Scientist: How does a nanobody grip a site where polar and charged side chains lie mixed with aromatic rings? The target is a PEP-CTERM protein-sorting domain-containing protein from Burkholderiales.

Target: MKFLKTTFAGVALLACMAGVQATPINVGGVVWDPDYVAPGGAETDFIAEHQFTQWFGSTNYAKGTVNYGDAAGIGSVLSTVDGVSPGATGFVLQGVGRLGRINDNASNIGSGFGAAGSFCPGCEVTFGFGGIGLNKNNTFDLTNAWVTLYVDTSTLYTSPPAGQVGADKALDGTVWLDAKFNSLAFTSGNVASGFTAADLQVIGGLAAGNFDPNLLKFNSSAFFNPNAKYSSGGNGSITGNTIPEPSSLALIGLSLVGLGFARRKANKA

Starting nanobody: QVQLVESGGGLVQAGGSLRLSCAASGFKRPPFFQYWYRQAPGKEREWVAAIYWSSGDTEYADSVKGRFTISRDNAKNTVYLQMNSLKPEDTAVYYCYVNQAGQYWGQGTQVTVSA

Backbone model:
């Protein structure tokens, strides 16, 4: 046993309590610092900046799929939204994107998979969303809504996507985080030039156990040129709180409990 | 404290040019995406241009493409909007914008283009 004496146990305890800093988390090749302090006062330790392309189609497609060719011109979509009437417009929001940075670590957007030392060395993180029904009163029907993040080592996504084949490259990786929408609303603007905020709930993926499932947020903005089918300038952030590496903290906690039993019960742990 | 401060607005005749600046401070690292928006009286705020930190790639609204150029000086942590061939319909308050765990706007700078 490494520490059988109070002095050695006291030093190990102080090192655990004072110096326990989670190593960078690596989940499926995606790497970030769980102790990150966001600039601007947000109290999250995971901030991913993203870019995306979105469009409104006429059909709900299966979770994890999009139809790039089903895009309606934004003028037609706008004409169905009066801000007051109940009921569906018949339009369904969908889109694809890529993460460009997690915390302070960027990837090689547009030139390849992430470099050594990036948030995704030899990989990229992409995402898709869909099933988001647009109502006439400028709200969303989230009954079929989905959002999924993927980690991909083989098929590079390029923004904006080149047709359906390009869009599918955002969706063909391994599911890294899967989430459902608890809410989605405009914070300002409209469907043609708008800002949205979404509260998400983590429901699956490789990283599901590494996030507080109820604190994931997806904020975005997008713009459509007149008569465009696809957005331009799609941007935003995904934020959340990391659950520290449980095995490291549990192992340290078990060690402290074990030392307490050997001598007397520890009051810290 | 995150701050975005625009400058360089003013009155200019149609066909003229202006260069807007947006100085960013309080970010731990330069924002990954930086944007210009504008708002004319009685209209919704509209996106104008974007620049991406790592690639330097740029994107423009159709109404300004070919006339406006967004650029960045990393040493000064400043984003510029060079506006050429200005038209009366370019008259607006121009805003610098960043979304990094929140929506951050500058105070805006007025651009007025006389016929």
């Amino acid at each position: 046993m490494k520490f059988l004496k109070t002095t050695f146990a006291g030093v190990a305890l102080l090192a655990c309590m004072a110096g326990v800093q989670a190593t960078p988390i690596n989940v499926g090749g995606v790497v970030w610092d769980p102790d990150y302090v966001a600039p601007g006062g947000a109290e999250t330790d995971f901030i991913a900046e993203h870019q995306f392309t979105q469009w409104f189609g006429s059909t709900n497609y299966a979770k994890g799929t999009v139809n790039y060719g089903d895009a309606a011109g934004i003028g037609s979509v706008l004409s169905t939204v009066d801000g007051v009437s109940p009921g569906a417009t018949g339009f369904v929001l969908q889109g694809v994107g890529r993460l460009g940075r997690i915390n302070d670590n960027a990837s090689n957007i547009g030139s390849g998979f992430g470099a050594a030392g990036s948030f995704c060395p030899g990989c990229e993180v992409t995402f898709g969303f869909g099933g988001i029904g647009l109502n006439k009163n400028n709200t969303f029907d989230l009954t079929n809504a989905w959002v999924t993040l993927y980690v991909d080592t083989s098929t590079l996504y390029t923004s904006p996507p080149a047709g359906q084949v390009g869009a599918d490259k955002a969706l063909d990786g391994t599911v890294w985080l899967d989430a459902k929408f608890n809410s989605l609303a405009f914070t300002s603007g409209n469907v043609a030039s708008g800002f949205t905020a979404a509260d998400l709930q983590v429901i699956g993926g490789l990283a599901a156990g590494n996030f507080d499932p109820n604190l994931l947020k997806f904020n975005s903005s997008a713009f459509f040129n007149p008569n465009a089918k696809y957005s331009s300038g799609g941007n935003g952030s995904i934020t959340g709180n990391t659950i520290p590496e449980p095995s490291s903290l549990a192992l340290i906690g078990l060690s402290l409990v074990g030392l307490g039993f050997a001598r007397r019960k520890a009051n810290k742990a | 404290q995150v701050q975005l401060v625009e400058s360089g607005g003013g009155l200019v005749q149609a066909g003229g040019s202006l260069r807007l600046s947006c100085a960013a401070s309080g970010f731990k690292r330069p924002p990954f995406f930086q944007y210009w928006y504008r708002q004319a009286p009685g209209k919704e705020r509209e996106w104008v241009a974007a620049i991406y930190w790592s690639s330097g790639d740029t994107e423009y609204a159709d109404s300004v493409k070919g006339r406006f150029t967004i650029s960045r000086d990393n040493a000064k942590n400043t984003v510029y909007l060079q506006m050429n061939s200005l038209k009366p319909e370019d008259t607006a308050v121009y805003y610098c914008y960043v979304n990094q765990a929140g929506q951050y706007w500058g105070q805006g700078t007025q651009v007025t283009v006389s016929a």

Colleague: Its side chains must cover the nonpolar patches while giving buried polar groups partners. Every structure here, and every gain, loss or tie, is a computed estimate, not a measurement. Numbering is sequential along each chain, not by an antibody scheme.

Scientist: Each step is compared with the parent, the best design so far. Do F33W in CDR1 and Y52A in CDR2 improve predicted binding?

Colleague: No, it is on a par, and the parent stays. The binder's Trp33 keeps the old ring's contact with target Gln51 and adds Asn235, while Ala52 gives up a glancing touch on Gln51. Small effects may cancel.

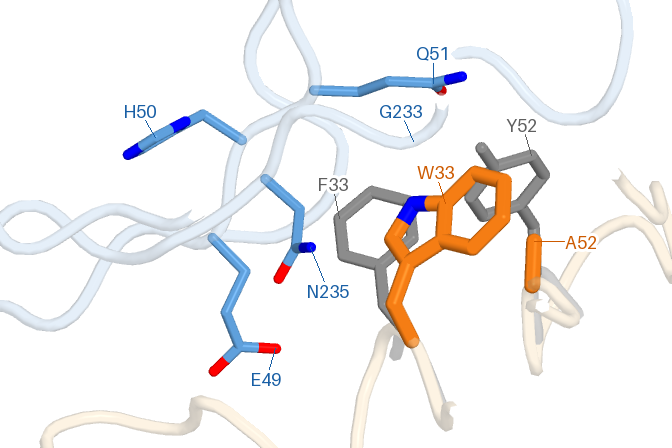
F33W and Y52A near target Gln51 and Asn235, with old side chains gray, new ones orange and target residues blue. Only one of the repeated predictions is pictured each time, with dashes for its possible hydrogen bonds; the discussion ignores those that don't recur across predictions.

Scientist: Weaker or stronger in the model: the binder with N99Q, in CDR3?

Colleague: Weaker. The binder's Asn99 lies against target Gly236, and with glutamine no reliable complex emerges. The same amide on a longer arm may not fit so near the target's backbone.

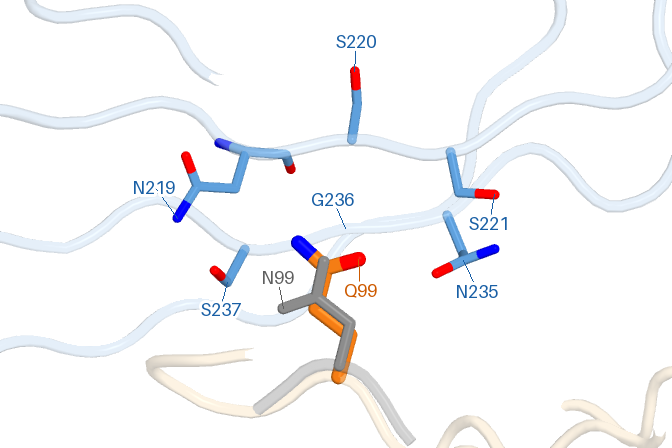
N99Q beside target Asn235, Gly236 and Ser237.

Scientist: Is the F32R variant, in CDR1, expected to bind worse?

Colleague: Yes, worse. The binder's Phe32 rests on target Glu49, Gly100 and Arg101, and its backbone hydrogen-bonds to Glu49. The arginine version has no dependable placement. Although Glu49 offers an opposite charge, this spot probably prefers a nonpolar cover.

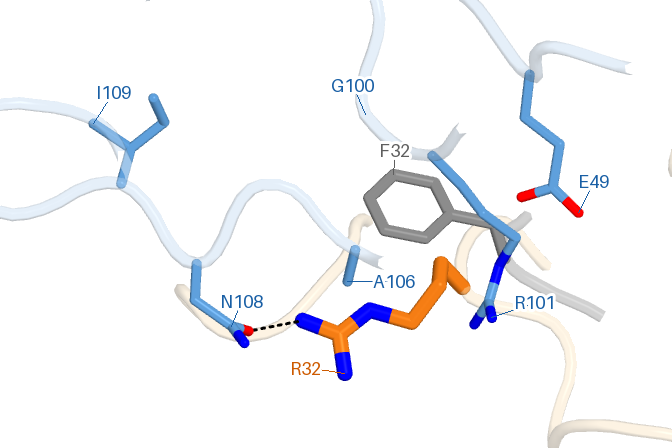
F32R among target Glu49, Gly100 and Arg101.

Scientist: If we swap in S54R and E59Q, both in CDR2, does the modelled hold change?

Colleague: Yes, it loosens. The binder's Ser54 only grazes target Ser107, and its Glu59 grazes target Ser232 and Gly233. The variant's position is uncertain, and such light contacts don't explain the loss or identify the mutation responsible.

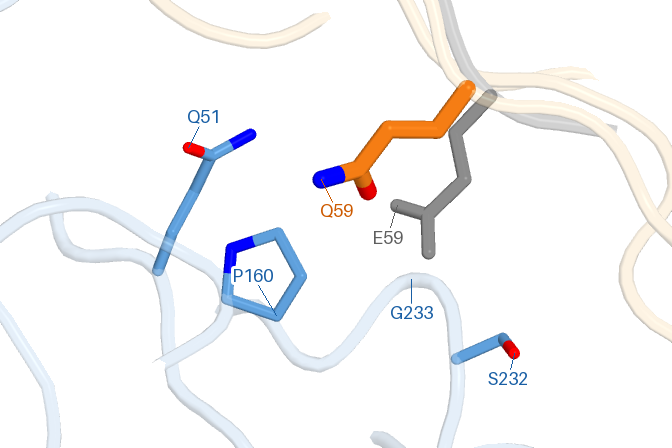
E59Q near target Ser232 and Gly233.

Scientist: Is predicted binding impaired by E59K alone?

Colleague: Yes, impaired. Reversing the charge beside target Ser232 and Gly233 leaves no trustworthy arrangement. The binder's carboxylate may matter more than its light touch suggests.

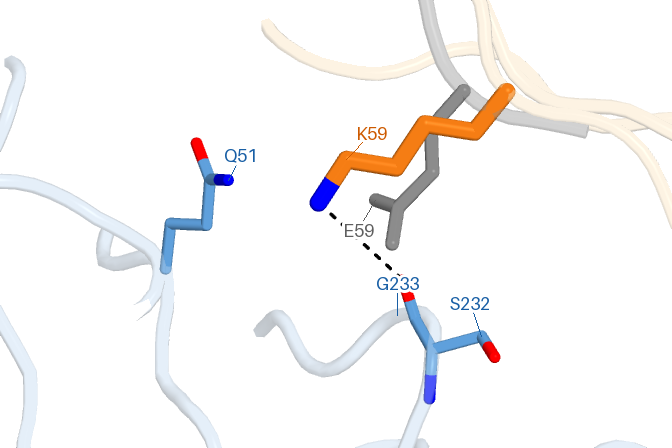
E59K near target Gln51, Ser232 and Gly233.

Scientist: Against the parent, does Q103V in CDR3 improve computed binding?

Colleague: No, it declines. The binder's Gln103 lies on target Phe195, and the valine variant cannot be placed with confidence. Valine is more hydrophobic, but perhaps too short and branched to reach across that ring.

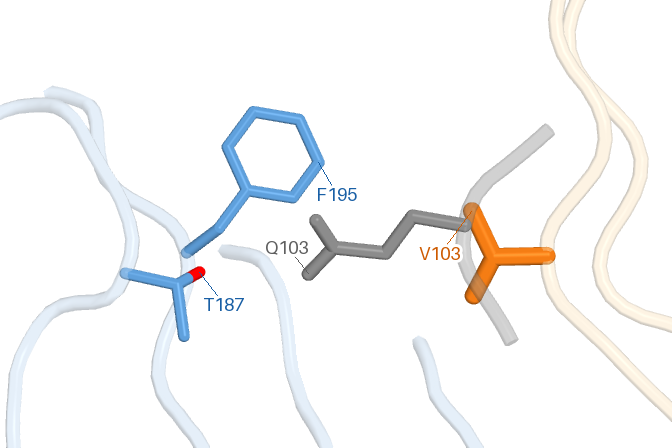
Q103V beside target Thr187 and Phe195.

Scientist: Q34Y in CDR1 with Q100F in CDR3: weaker or stronger, as predicted?

Colleague: Stronger, and both enter the new parent. The binder's Gln100 rested only on target Glu49, whereas Phe100 also reaches Pro39, Ile47, Arg101 and Asn103. The binder's Arg29 trades its salt bridge with target Asp104 for a backbone hydrogen bond to target Arg101, and the binder's Tyr104 bonds to the backbone of target Pro39. Binder position 34 has no steady contact before or after, so the ring at 100 looks the likelier cause, though the pair isn't separated.

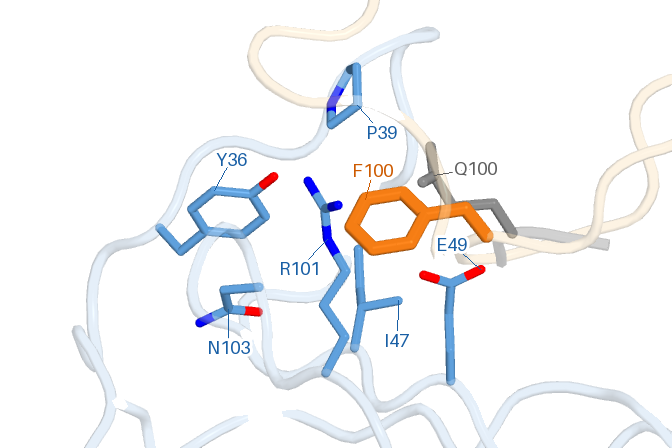
Q100F among target Pro39, Ile47, Glu49, Arg101 and Asn103.

Scientist: Should we expect worse binding from F32H in CDR1 with A101F in CDR3?

Colleague: Yes, far worse, with no credible complex. In this parent, the binder's Phe32 covers target Glu49, Gly100, Arg101 and Ile109, and its Ala101 touches target Ile47. Histidine may be too polar, phenylalanine too bulky, or both.

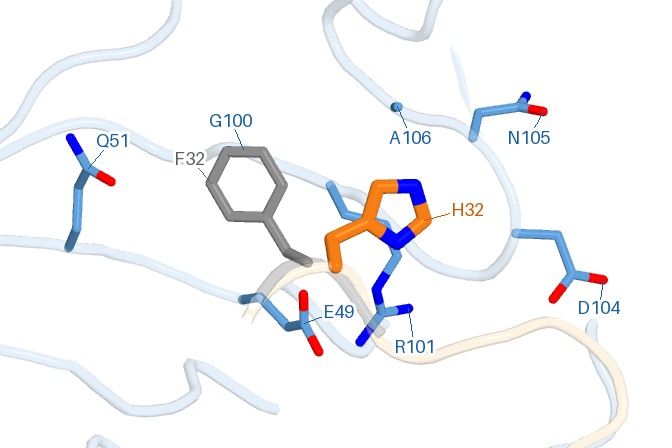
F32H near target Glu49, Gly100 and Arg101.

Scientist: With K28T in CDR1 and N99L in CDR3 swapped in, does the predicted grip differ?

Colleague: Yes, it weakens greatly. The binder's Thr28 only brushes target Asp104, where lysine packed. Its Leu99 still meets target Gly236 but cannot make the hydrogen bond to Ser237 that asparagine makes in this parent. The binder's Phe100 also slips off target Ile47 and Asn103. I suspect the lost amide, but either mutation could contribute.

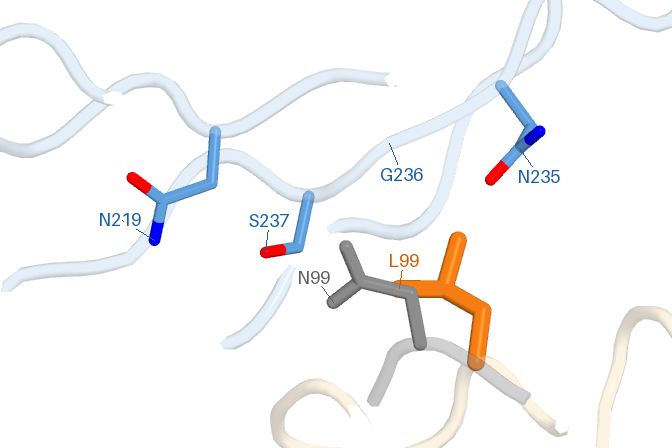
N99L beside target Gly236 and Ser237.

Scientist: Do F33Y in CDR1 and F100L in CDR3 impair modelled binding?

Colleague: Yes, they do. The binder's Tyr33 adds a hydrogen bond to target Gln51 and contact with Glu49, but its Leu100 keeps only Glu49 from the whole patch phenylalanine covered. The binder's Asp62 also loses a hydrogen bond to target Asn225. The lost coverage plausibly outweighs the gains.

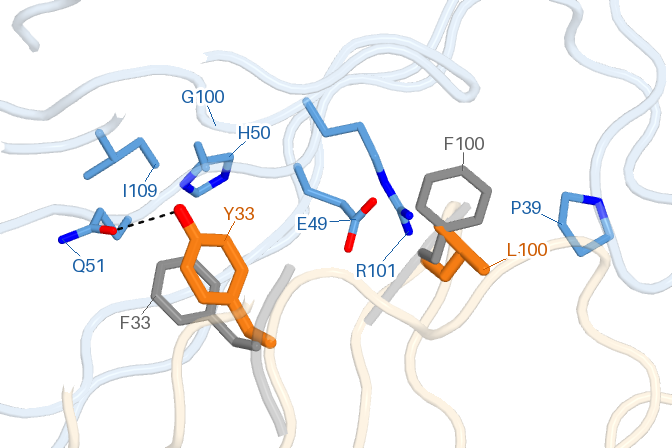
F100L and F33Y near target Pro39, Glu49, Gln51 and Arg101.

Scientist: Does E59N, in CDR2, improve on the parent's predicted binding?

Colleague: No, it falls steeply, and the binder's placement becomes unreliable. Here the binder's Glu59 hydrogen-bonds to the backbone of target Gly233. Asparagine is shorter and neutral. Taken with the lysine and glutamine variants, this suggests that the acidic group matters, and perhaps its reach.

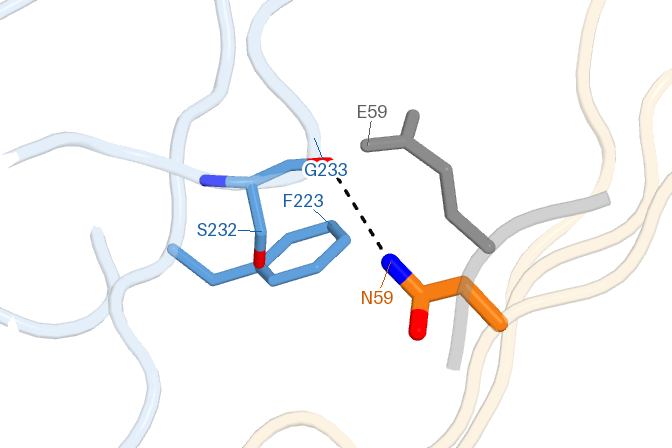
E59N near target Phe223, Ser232 and Gly233.

Scientist: Weaker or stronger by computation: F100Y, in CDR3?

Colleague: Weaker. The binder's Tyr100 hydrogen-bonds to target Tyr36 and Asp104 and still touches Pro39, Ile47 and Glu49, but leaves Arg101 and Asn103. The hydrogen bonds from binder Arg29 to target Arg101 and from binder Tyr104 to target Pro39 also vanish. Satisfying the hydroxyl may shift the ring and its neighbors.

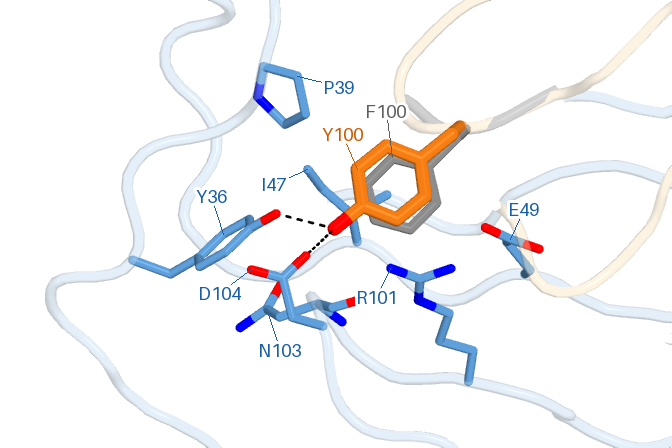
F100Y among target Tyr36, Pro39, Arg101 and Asp104.

Scientist: Is the variant with K28P and F32L, both in CDR1, predicted to bind worse?

Colleague: No, about equally, so the parent stays. The binder's Pro28 rests on target Pro39, where lysine met Asp104. Its Leu32 loses target Ile109 but keeps Glu49, Gly100, Arg101 and the backbone hydrogen bond. Some contacts elsewhere go, and binder Arg29 sits near the like charge of target Arg101, without evident net cost. Given the arginine and histidine variants, nonpolar character at binder position 32 seems more important than a ring.

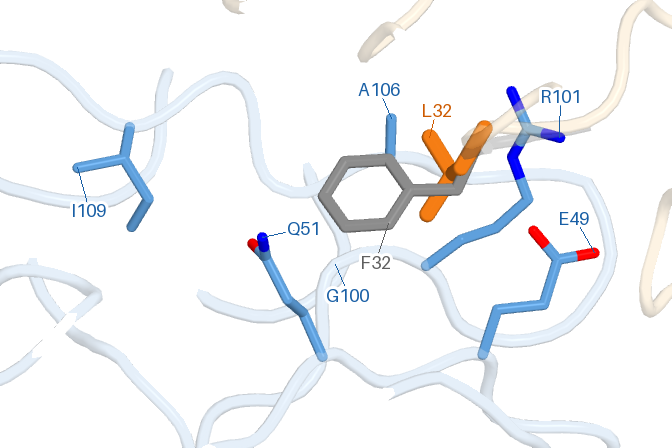
F32L among target Glu49, Gly100, Arg101 and Ile109.

Scientist: If we swap in A101G, in CDR3, does the modelled hold change?

Colleague: Yes, it holds on better, and the mutation is kept. The binder's Ala101 touched target Ile47, whereas Gly101 makes a backbone hydrogen bond to target Ser237. Removing the methyl probably lets the loop bend or approach more closely, which would also fit the loss when phenylalanine was here. The gain comes even though the binder's Phe32 loses its bond to target Glu49 and contact with Gly100, and its Phe33 leaves target Gln51.

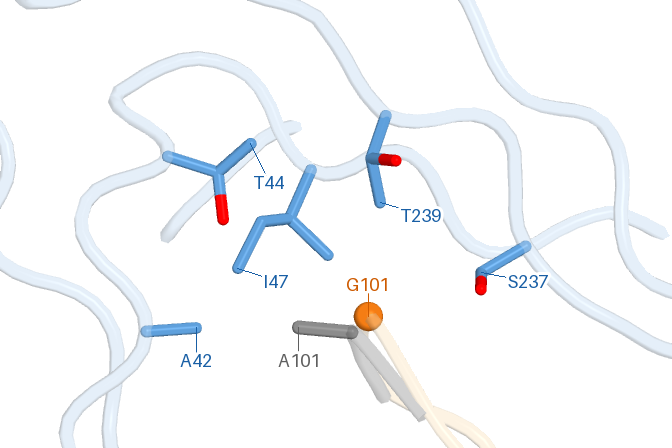
A101G near target Ile47, Ser237 and Thr239.

Scientist: Which design is best overall?

Colleague: The one carrying Q34Y, Q100F and A101G. It is predicted to bind far better than the start, with a confidently modelled interface.

Final nanobody: QVQLVESGGGLVQAGGSLRLSCAASGFKRPPFFYYWYRQAPGKEREWVAAIYWSSGDTEYADSVKGRFTISRDNAKNTVYLQMNSLKPEDTAVYYCYVNFGGQYWGQGTQVTVSA

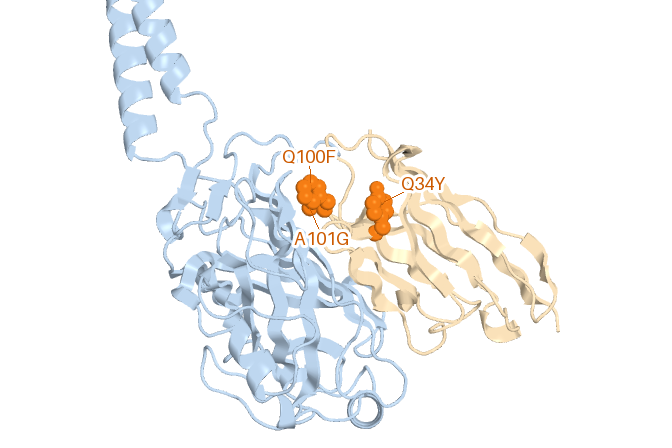
The final complex, with target pale blue, binder pale orange and side chains differing from the start as orange spheres.

Scientist: What does this target want from a binder?

Colleague: The predictions favor phenylalanine at binder position 100, spread across target Tyr36, Pro39, Ile47, Glu49, Arg101 and Asn103. Flanking it, they favor the binder's Asn99 and Gly101, both hydrogen-bonded to target Ser237. They also favor a nonpolar binder residue at 32 against target Arg101, glutamate at 59 by the backbone of target Gly233, and glutamine at 103 on target Phe195.

The binder's Tyr37, Tyr97 and Trp105 also surround target Phe195, and its Trp47 meets target Phe223, though these positions are never varied.

In the binder, the predictions argue against charged or polar residues at 32, losing the acid at 59, lengthening the amide at 99, adding a hydroxyl at 100 and valine at 103. Leucine at 99 or 100 and bulk at 101 also look unfavorable, though each is seen only alongside another mutation.